A binder for this site has to cover a largely helical surface where leucines and aromatic rings lie among glutamates, lysine and asparagine, burying the nonpolar groups without stranding the polar ones. The target is a type II toxin-antitoxin system VapC family toxin from Candidatus Lokiarchaeota archaeon, possibly a single domain of it, and the design is a 63-residue minibinder with three helices. All structures and outcomes here are predicted by computation, and none is measured.

Target sequence: MLLTIDSQIWIYYFDPNAKENKNVEKWFEGILAKEEIMLSSIIPLEVAHNLYAVPDLDKLSTENLILKWVTQENITFIPVDTNIMLLALELLKANRSKGIGGRDCLILASMLAKDVEALVTHDKNLLKITSLLRIDPVFVPPLILNKGEEFNDSTFVSKKN

Starting binder sequence: DELFDLLDEINEELERLEKDGDASREEIIALKKRRVEVVKAINKAEGNSHESMQSFMKRYGRR

Co-folded model of the target and the binder:
């Protein structure tokens, strides 16, 4: 299955101190070697920004980790070209009032341009996008919302508590 | 493992060159390109598994 995995999920994966780390790490055990992953180019920048902010990592160590990650053979990065930028601007216009920001629209535009229909995220606003298959591996078992299925906000609040 | 020893050597040389201040941009770029190829070779040898990623996080997750 072809997946886009949101920056926050990667950040949980790389952060052993995050409370979400164990659930996300367990999900990646079954996924990382088996699935094809396509990511907007903004995702590695957001993840790297987070990793450089960690006070216990030096910059050379962070460079090597990022290099290992971005050179995985099953991970493809989608560059931002004019077509994707124009798609993102249209999505931003259409989704102004839904708590979906510019970075979200760039990710969604990249997915649309490459026919990626599965989004892995813990963001409740993205989980509400019923045109996608949505996966939230922070839940146990992972939350899976097929196309057309509505996200129930009460589920999100219950699981976090 | 020979690939990880090579990676360590490359990283040590990059650290030295960046401290030197006189290192040429071309020399640094060439060494960084070589580092990419070594990491790609490690990926091929270990696969794209969680275990391989964990090995790197353990190796490079501390000062």
């Amino acid at each position: 299955m072809l997946l886009t995995i949101d920056s926050q999920i990667w950040i949980y994966y790389f952060d052993p101190n995050a409370k979400e780390n164990k659930n996300v790490e367990k999900w990646f055990e079954g996924i990382l070697a088996k699935e094809e992953i396509m990511l907007s180019s903004i995702i590695p920048l957001e993840v790297a920004h987070n990793l450089y902010a960690v006070p216990d990592l030096d910059k050379l160590s962070t460079e090597n980790l990022i290099l290992k990650w971005v050179t995985q053979e099953n991970i493809t990065f989608i560059p931002v070209d004019t077509n994707i930028m124009l798609l993102a601007l249209e999505l931003l216009k259409a989704n102004r009032s839904k708590g979906i920001g510019g970075r979200d629209c760039l990710i969604l535009a990249s997915m649309l341009a490459k026919d990626v229909e599965a989004l892995v995220t813990h963001d409740k606003n993205l989980l509400k996008i019923t045109s996608l298959l949505r996966i939230d591996p922070v839940f146990v078992p992972p939350l899976i919302l097929n196309k057309g299925e509505e996200f129930n906000d009460s589920t999100f609040v219950s699981k976090k508590n | 493992d020979e690939l990880f020893d090579l990676l360590d050597e490359i990283n040590e040389e990059l650290e030295r060159l960046e401290k030197d201040g006189d290192a040429s941009r071309e020399e640094i770029i060439a060494l960084k390109k070589r580092r990419v190829e070594v990491v790609k070779a490690i990926n091929k040898a270990e696969g794209n598994s969680h275990e391989s990623m964990q090995s790197f996080m353990k190796r490079y997750g501390r000062r």

Each round makes substitutions in the binder and compares the variant with the parent, the best design up to that point.

Round 1 combines p.Met53Lys and p.Phe56His in helix 3. Met53 lies against target Tyr13, Phe14, Lys68, Trp69 and Gln72, and Phe56 against target Asn64 and Lys68. The result is a large predicted loss. The variant cannot be placed reliably on the target, so its contacts are unknown. Burying a charge among aromatic rings is a plausible cost, but the two substitutions are not separated.

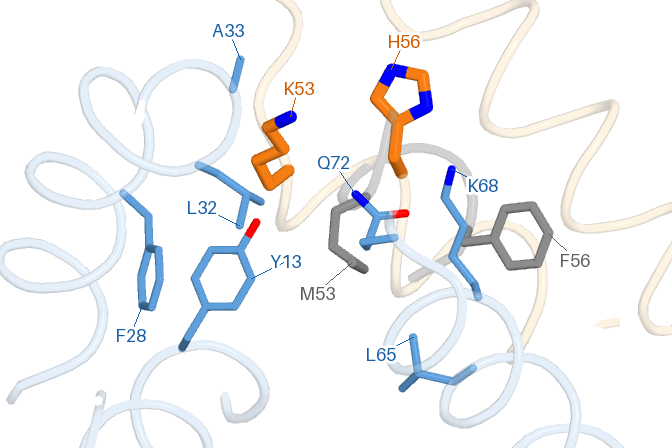
p.Met53Lys and p.Phe56His are overlaid on the parent's pose, with old side chains gray, new ones orange and target residues, including Tyr13, Leu65 and Lys68, blue. Here and below, any dashes link polar atoms that lie close in one sampled model; the text counts only contacts that most of the models share.

Round 2 makes p.Asn48Pro in the loop between helices 2 and 3. Asn48 hydrogen-bonds to the backbone of target Ala33 and Glu73 and touches Gln72. Predicted binding is greatly improved, and the variant becomes the parent. Pro48 trades those contacts for one with target Asn74. Binder Asn43 gains a hydrogen bond to target Gln72, and binder Glu46 a salt bridge to target Lys68, although some nearby packing is lost. Proline restricts the backbone and may hold the loop in a shape that seats helix 2 better.

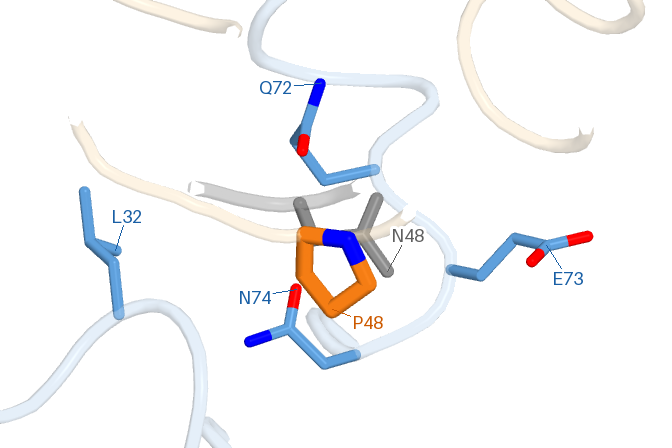
p.Asn48Pro is shown with target Leu32, Gln72, Glu73 and Asn74.

Round 3 pairs p.Asn11Tyr in helix 1 with p.Ser52Asp in helix 3. Asn11 touches target Leu60 and hydrogen-bonds to Asn64, while Ser52 hydrogen-bonds to target Lys68. Together they are expected to reduce affinity, and neither is kept. Tyr11 reaches target Asp58, Leu60 and Ser61 but drops the Asn64 bond. Asp52 forms a salt bridge with target Lys68 as binder Glu46 loses its own, so one ion pair may simply replace another. Either substitution could be responsible.

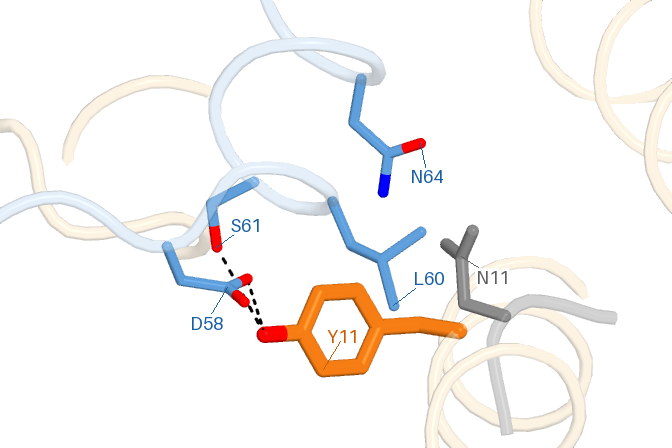
p.Asn11Tyr is shown with target Asp58, Leu60, Ser61 and Asn64.

Round 4 tries p.Lys44Tyr in helix 2, where the lysine only grazes target Glu73. Predicted binding is reduced. The tyrosine makes fuller contact with Glu73, but the positive charge it replaces may be worth more beside a carboxylate, even without a salt bridge.

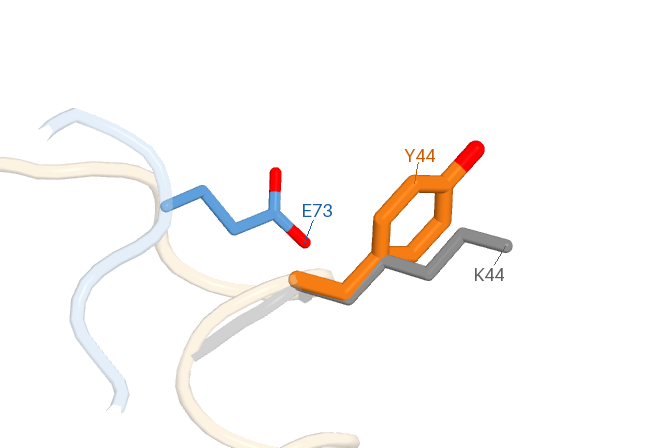
p.Lys44Tyr appears beside target Glu73.

Round 5 introduces p.Met53Phe. In the parent, this methionine nestles among target Tyr13, Phe14, Leu65, Lys68 and Trp69. The outcome is a predicted loss. Phe53 keeps those neighbors and adds target Leu32 and Gln72, yet binder Tyr60 loses its packing against target Ser61 and Asn64, and binder Glu46 its salt bridge. The rigid ring may shift helix 3 where a flexible methionine adapts to the space.

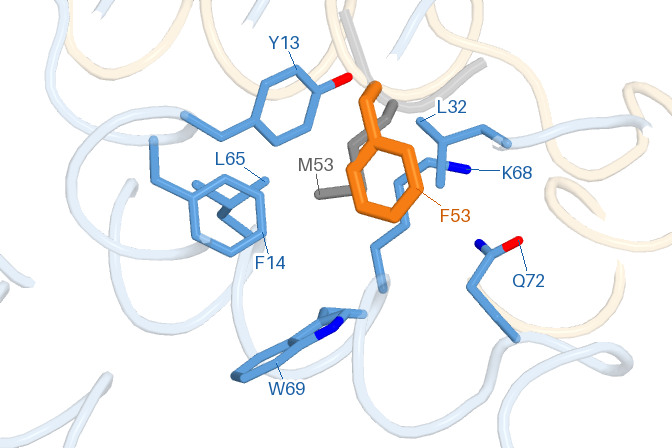
p.Met53Phe is drawn among target residues including Tyr13, Phe14, Leu65, Lys68 and Trp69.

Round 6 reverses a charge in helix 1 with p.Glu15Lys. The glutamate makes only glancing contact with target Leu60. This substitution is expected to enhance affinity and is carried forward with Pro48. Lys15 rests against Leu60, and binder Arg63 gains a hydrogen bond to the backbone of target Tyr13. Relief of repulsion may contribute, since Glu15 approaches target Asp58 in the round 3 variant.

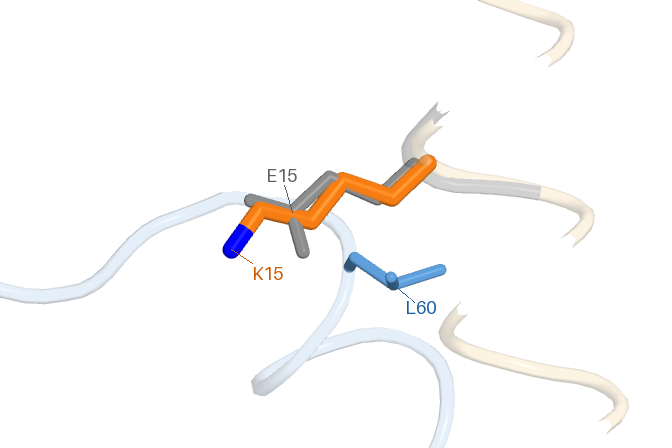
p.Glu15Lys appears beside target Leu60.

Round 7 makes p.His50Gly in helix 3. His50 hydrogen-bonds to target Tyr13 and lies against that ring, Glu25 and Glu29. A large predicted loss follows. Glycine is left with faint contact to target Tyr13 and Leu32, and binder Tyr60 again loses its packing. Removing the side chain probably leaves a gap, and glycine may also loosen the helix.

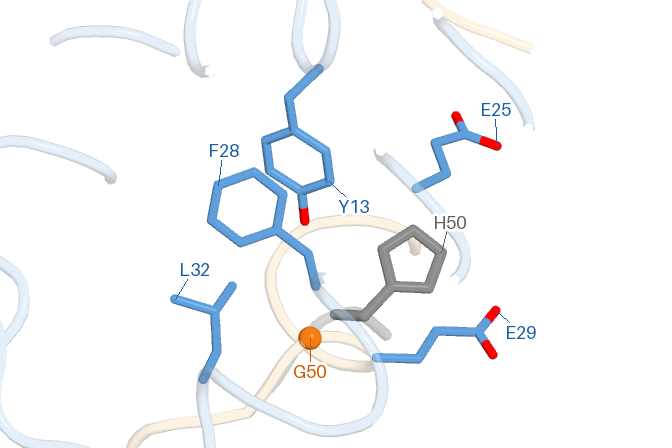
p.His50Gly is shown with target Tyr13, Glu25, Phe28, Glu29 and Leu32.

Round 8 tests p.Val39Ile in helix 2, where valine contacts target Leu67 and Lys68. Predicted binding is essentially unchanged, and the parent stands. Isoleucine meets the same residues, suggesting that there is room for the extra carbon but little reward for it.

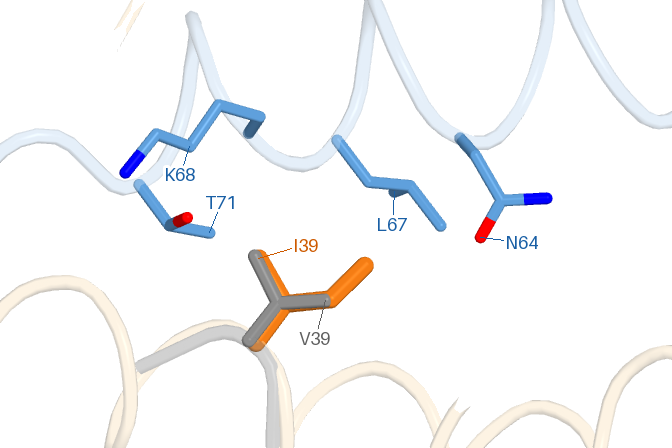
p.Val39Ile is shown with target Asn64, Leu67, Lys68 and Thr71.

Round 9 joins p.Arg25Gln to p.Val39Ile, both in helix 2. Arg25 has no persistent partner on the target, and Val39 sits against target Leu67 and Lys68. There is no appreciable predicted gain or loss, so neither is retained. Gln25 also stays off the interface and Ile39 keeps the valine's neighbors, consistent with both being tolerated.

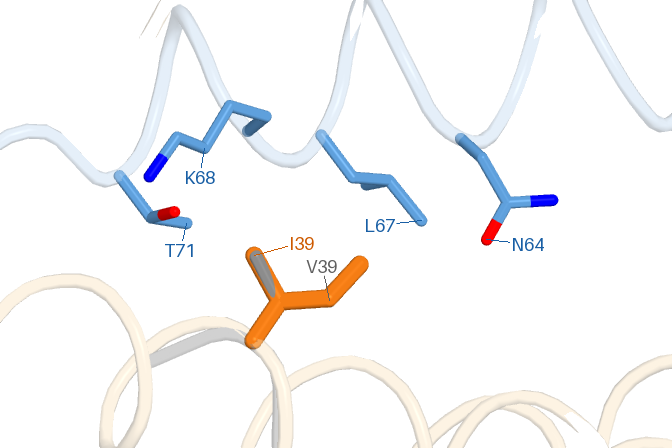
p.Val39Ile, one of this round's substitutions, is drawn with target Asn64, Leu67, Lys68 and Thr71.

Round 10 places p.Tyr60Glu in helix 3, where the ring leans on target Ser61 and Asn64. It is expected to reduce affinity sharply. Glu60 hydrogen-bonds to both residues, through backbone in the case of Ser61, but binder Arg62 loses its hold on target Leu51. The new polar bonds probably fail to repay the lost ring and the cost of stripping water from a carboxylate.

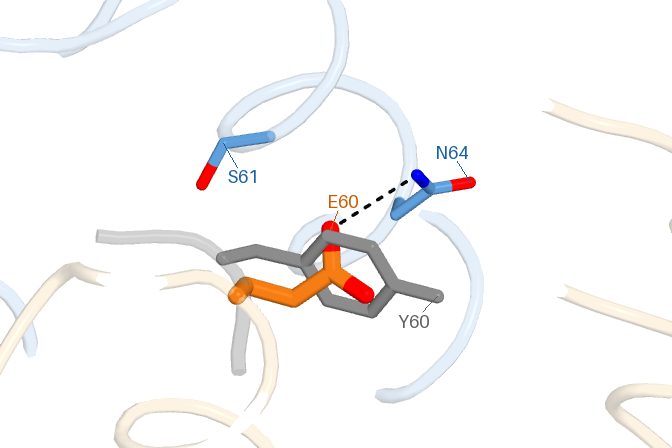
p.Tyr60Glu appears with target Ser61 and Asn64.

Round 11 makes p.Lys32His in helix 2, at a lysine that just brushes target Glu63. Predicted binding is greatly reduced. Histidine is equally marginal there, so local contacts do not explain the size of the effect. Weaker attraction to Glu63 is one possibility, and the distant binder residues Arg62 and Arg63 also lose their hydrogen bonds to the target backbone.

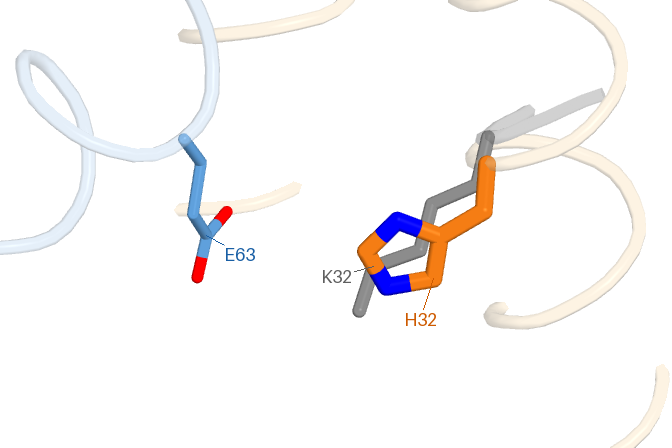
p.Lys32His appears beside target Glu63.

Round 12 tries p.Arg62Glu in the C-terminal tail. Arg62 hydrogen-bonds to the backbone of target Leu51 and lies along Leu51, Leu57 and Leu65. The predicted loss is large. Glu62 hardly reaches target Pro16 and Leu57, and binder Arg63 loses its bond to target Tyr13. Arginine seems to suit this spot by offering both a long stem for the leucines and a hydrogen-bond donor at its tip.

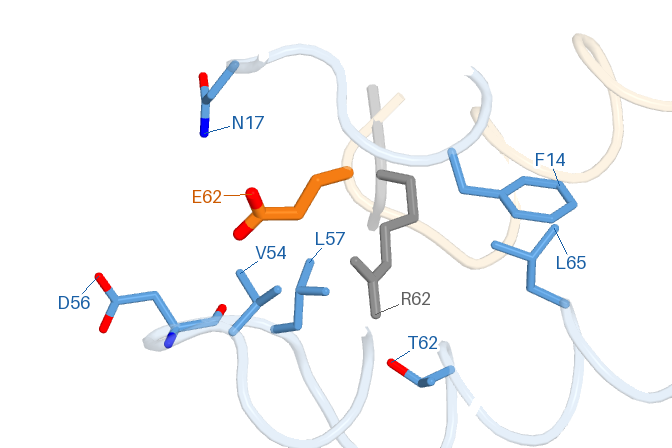
p.Arg62Glu is drawn among target residues including Phe14, Val54, Leu57 and Leu65.

Round 13 combines p.Val39Ile with p.Gln54Met in helix 3. Val39 contacts target Leu67 and Lys68, whereas Gln54 has no lasting target contact in this parent. The pair gives a predicted gain, and both enter the new parent. Ile39 keeps the same neighbors, and Met54 only skims target Glu25. Elsewhere, binder Arg35, Phe56 and Arg63 add packing against target Glu63, Leu65 and Pro16, respectively. Because p.Val39Ile alone is neutral on the same parent, the gain likely comes from Met54 or the combination, though the methionine's own contacts do not explain it.

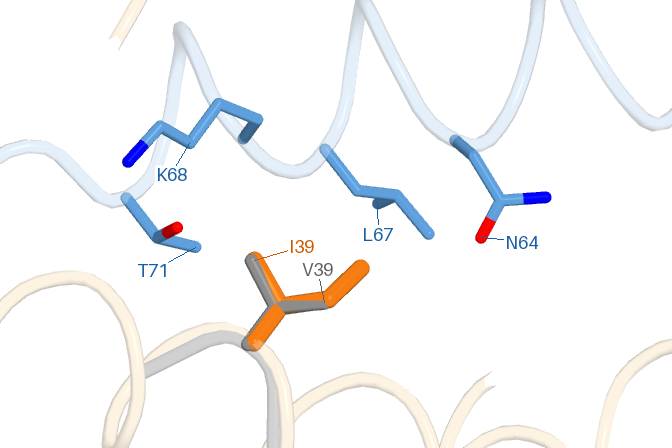
p.Val39Ile is shown in this variant with target Asn64, Leu67, Lys68 and Thr71.

Round 14 pairs p.Leu7Glu in helix 1 with p.Arg62Leu in the tail. Leu7 lightly touches target Asn64, while Arg62 bonds to the target Leu51 backbone and contacts Leu51, Val54, Leu57 and Leu65. Predicted binding is reduced. Glu7 remains peripheral, and Leu62 meets target Leu57, Ser61 and Leu65 without the hydrogen bond. Binder Met57 also leaves target Tyr13 and Phe14. Leucine may replace only the nonpolar part of arginine's role, but a cost from Glu7 cannot be excluded.

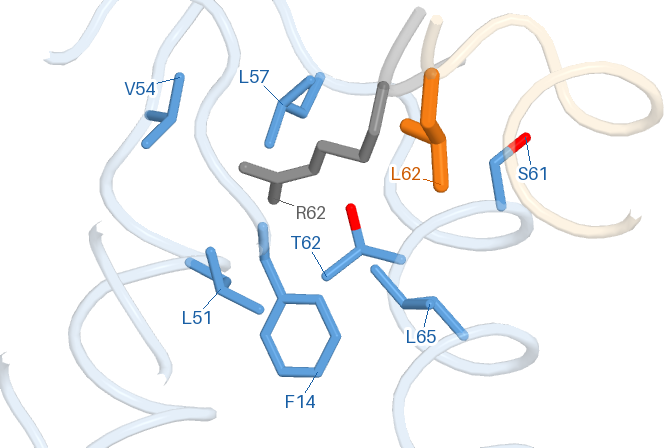
p.Arg62Leu is drawn among target residues including Leu51, Val54, Leu57, Ser61 and Leu65.

Round 15 makes p.Arg35Met in helix 2. The arginine forms a salt bridge with target Glu63 and rests against it and Leu67. Predicted binding is about the same, and the parent is kept. Met35 still touches Glu63, while binder Lys32 takes over the salt bridge, which may compensate.

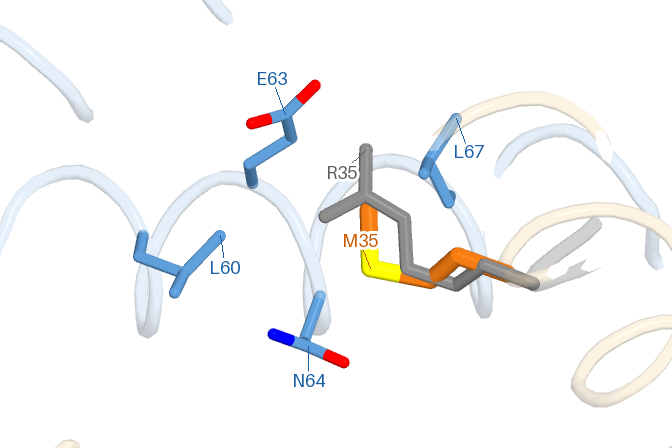
p.Arg35Met is shown with target Leu60, Glu63, Asn64 and Leu67.

Round 16 tests p.Phe4Tyr in helix 1, at a residue with no consistent target contact. Predicted affinity holds roughly level, and the substitution is not adopted. Tyr4 also stays clear of the target, so its hydroxyl presumably has nothing there to engage.

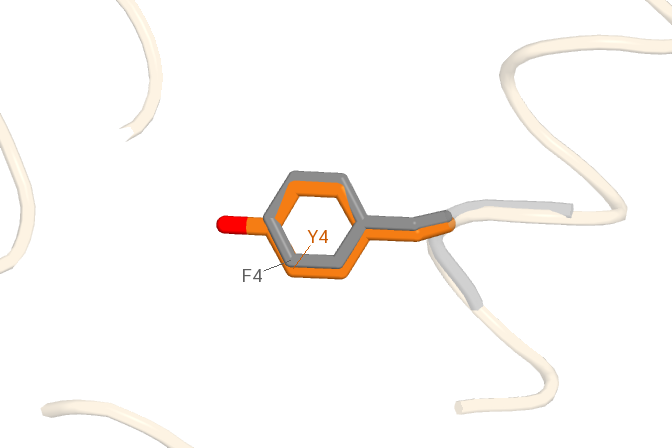
p.Phe4Tyr is shown with no target residue near enough to draw.

The best design overall is the round 13 variant, carrying p.Glu15Lys, p.Val39Ile, p.Asn48Pro and p.Gln54Met. It shows a large predicted gain over the start, and its interface is modelled with confidence.

Final binder sequence: DELFDLLDEINEELKRLEKDGDASREEIIALKKRRVEVIKAINKAEGPSHESMMSFMKRYGRR

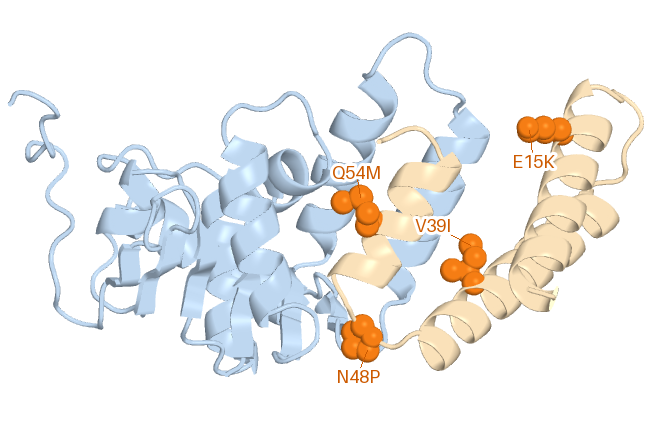
The whole final complex shows the target in pale blue and the binder in pale orange, with side chains that differ from the start as orange spheres.

For this target, the predictions favor a helix 3 that lays flexible nonpolar side chains, Met53 and Met57, against target Tyr13, Phe14 and Leu65. Binder rings flank them, with His50 bonding to target Tyr13, and Phe56 and Tyr60 covering the target helix from Ser61 to Lys68. Methionine at binder position 54 is favored alongside Ile39, for unclear reasons. On helix 2, valine or isoleucine at 39 suits target Leu67, while binder Asn43 and Glu46 supply polar partners around target Lys68, Thr71 and Gln72.

Around this core, the predictions favor proline at binder position 48, arginine at 62, and lysines at 15, 32 and 44, near acidic parts of the target. Binder positions 4, 25 and 35 tolerate the substitutions tried. The predictions argue against a bulkier ring at 53, glycine at 50, carboxylates at 60 or 62, and making 53 and 56 polar together. They also caution against judging by contacts alone, since a side chain that touches more of the target can still lower predicted affinity.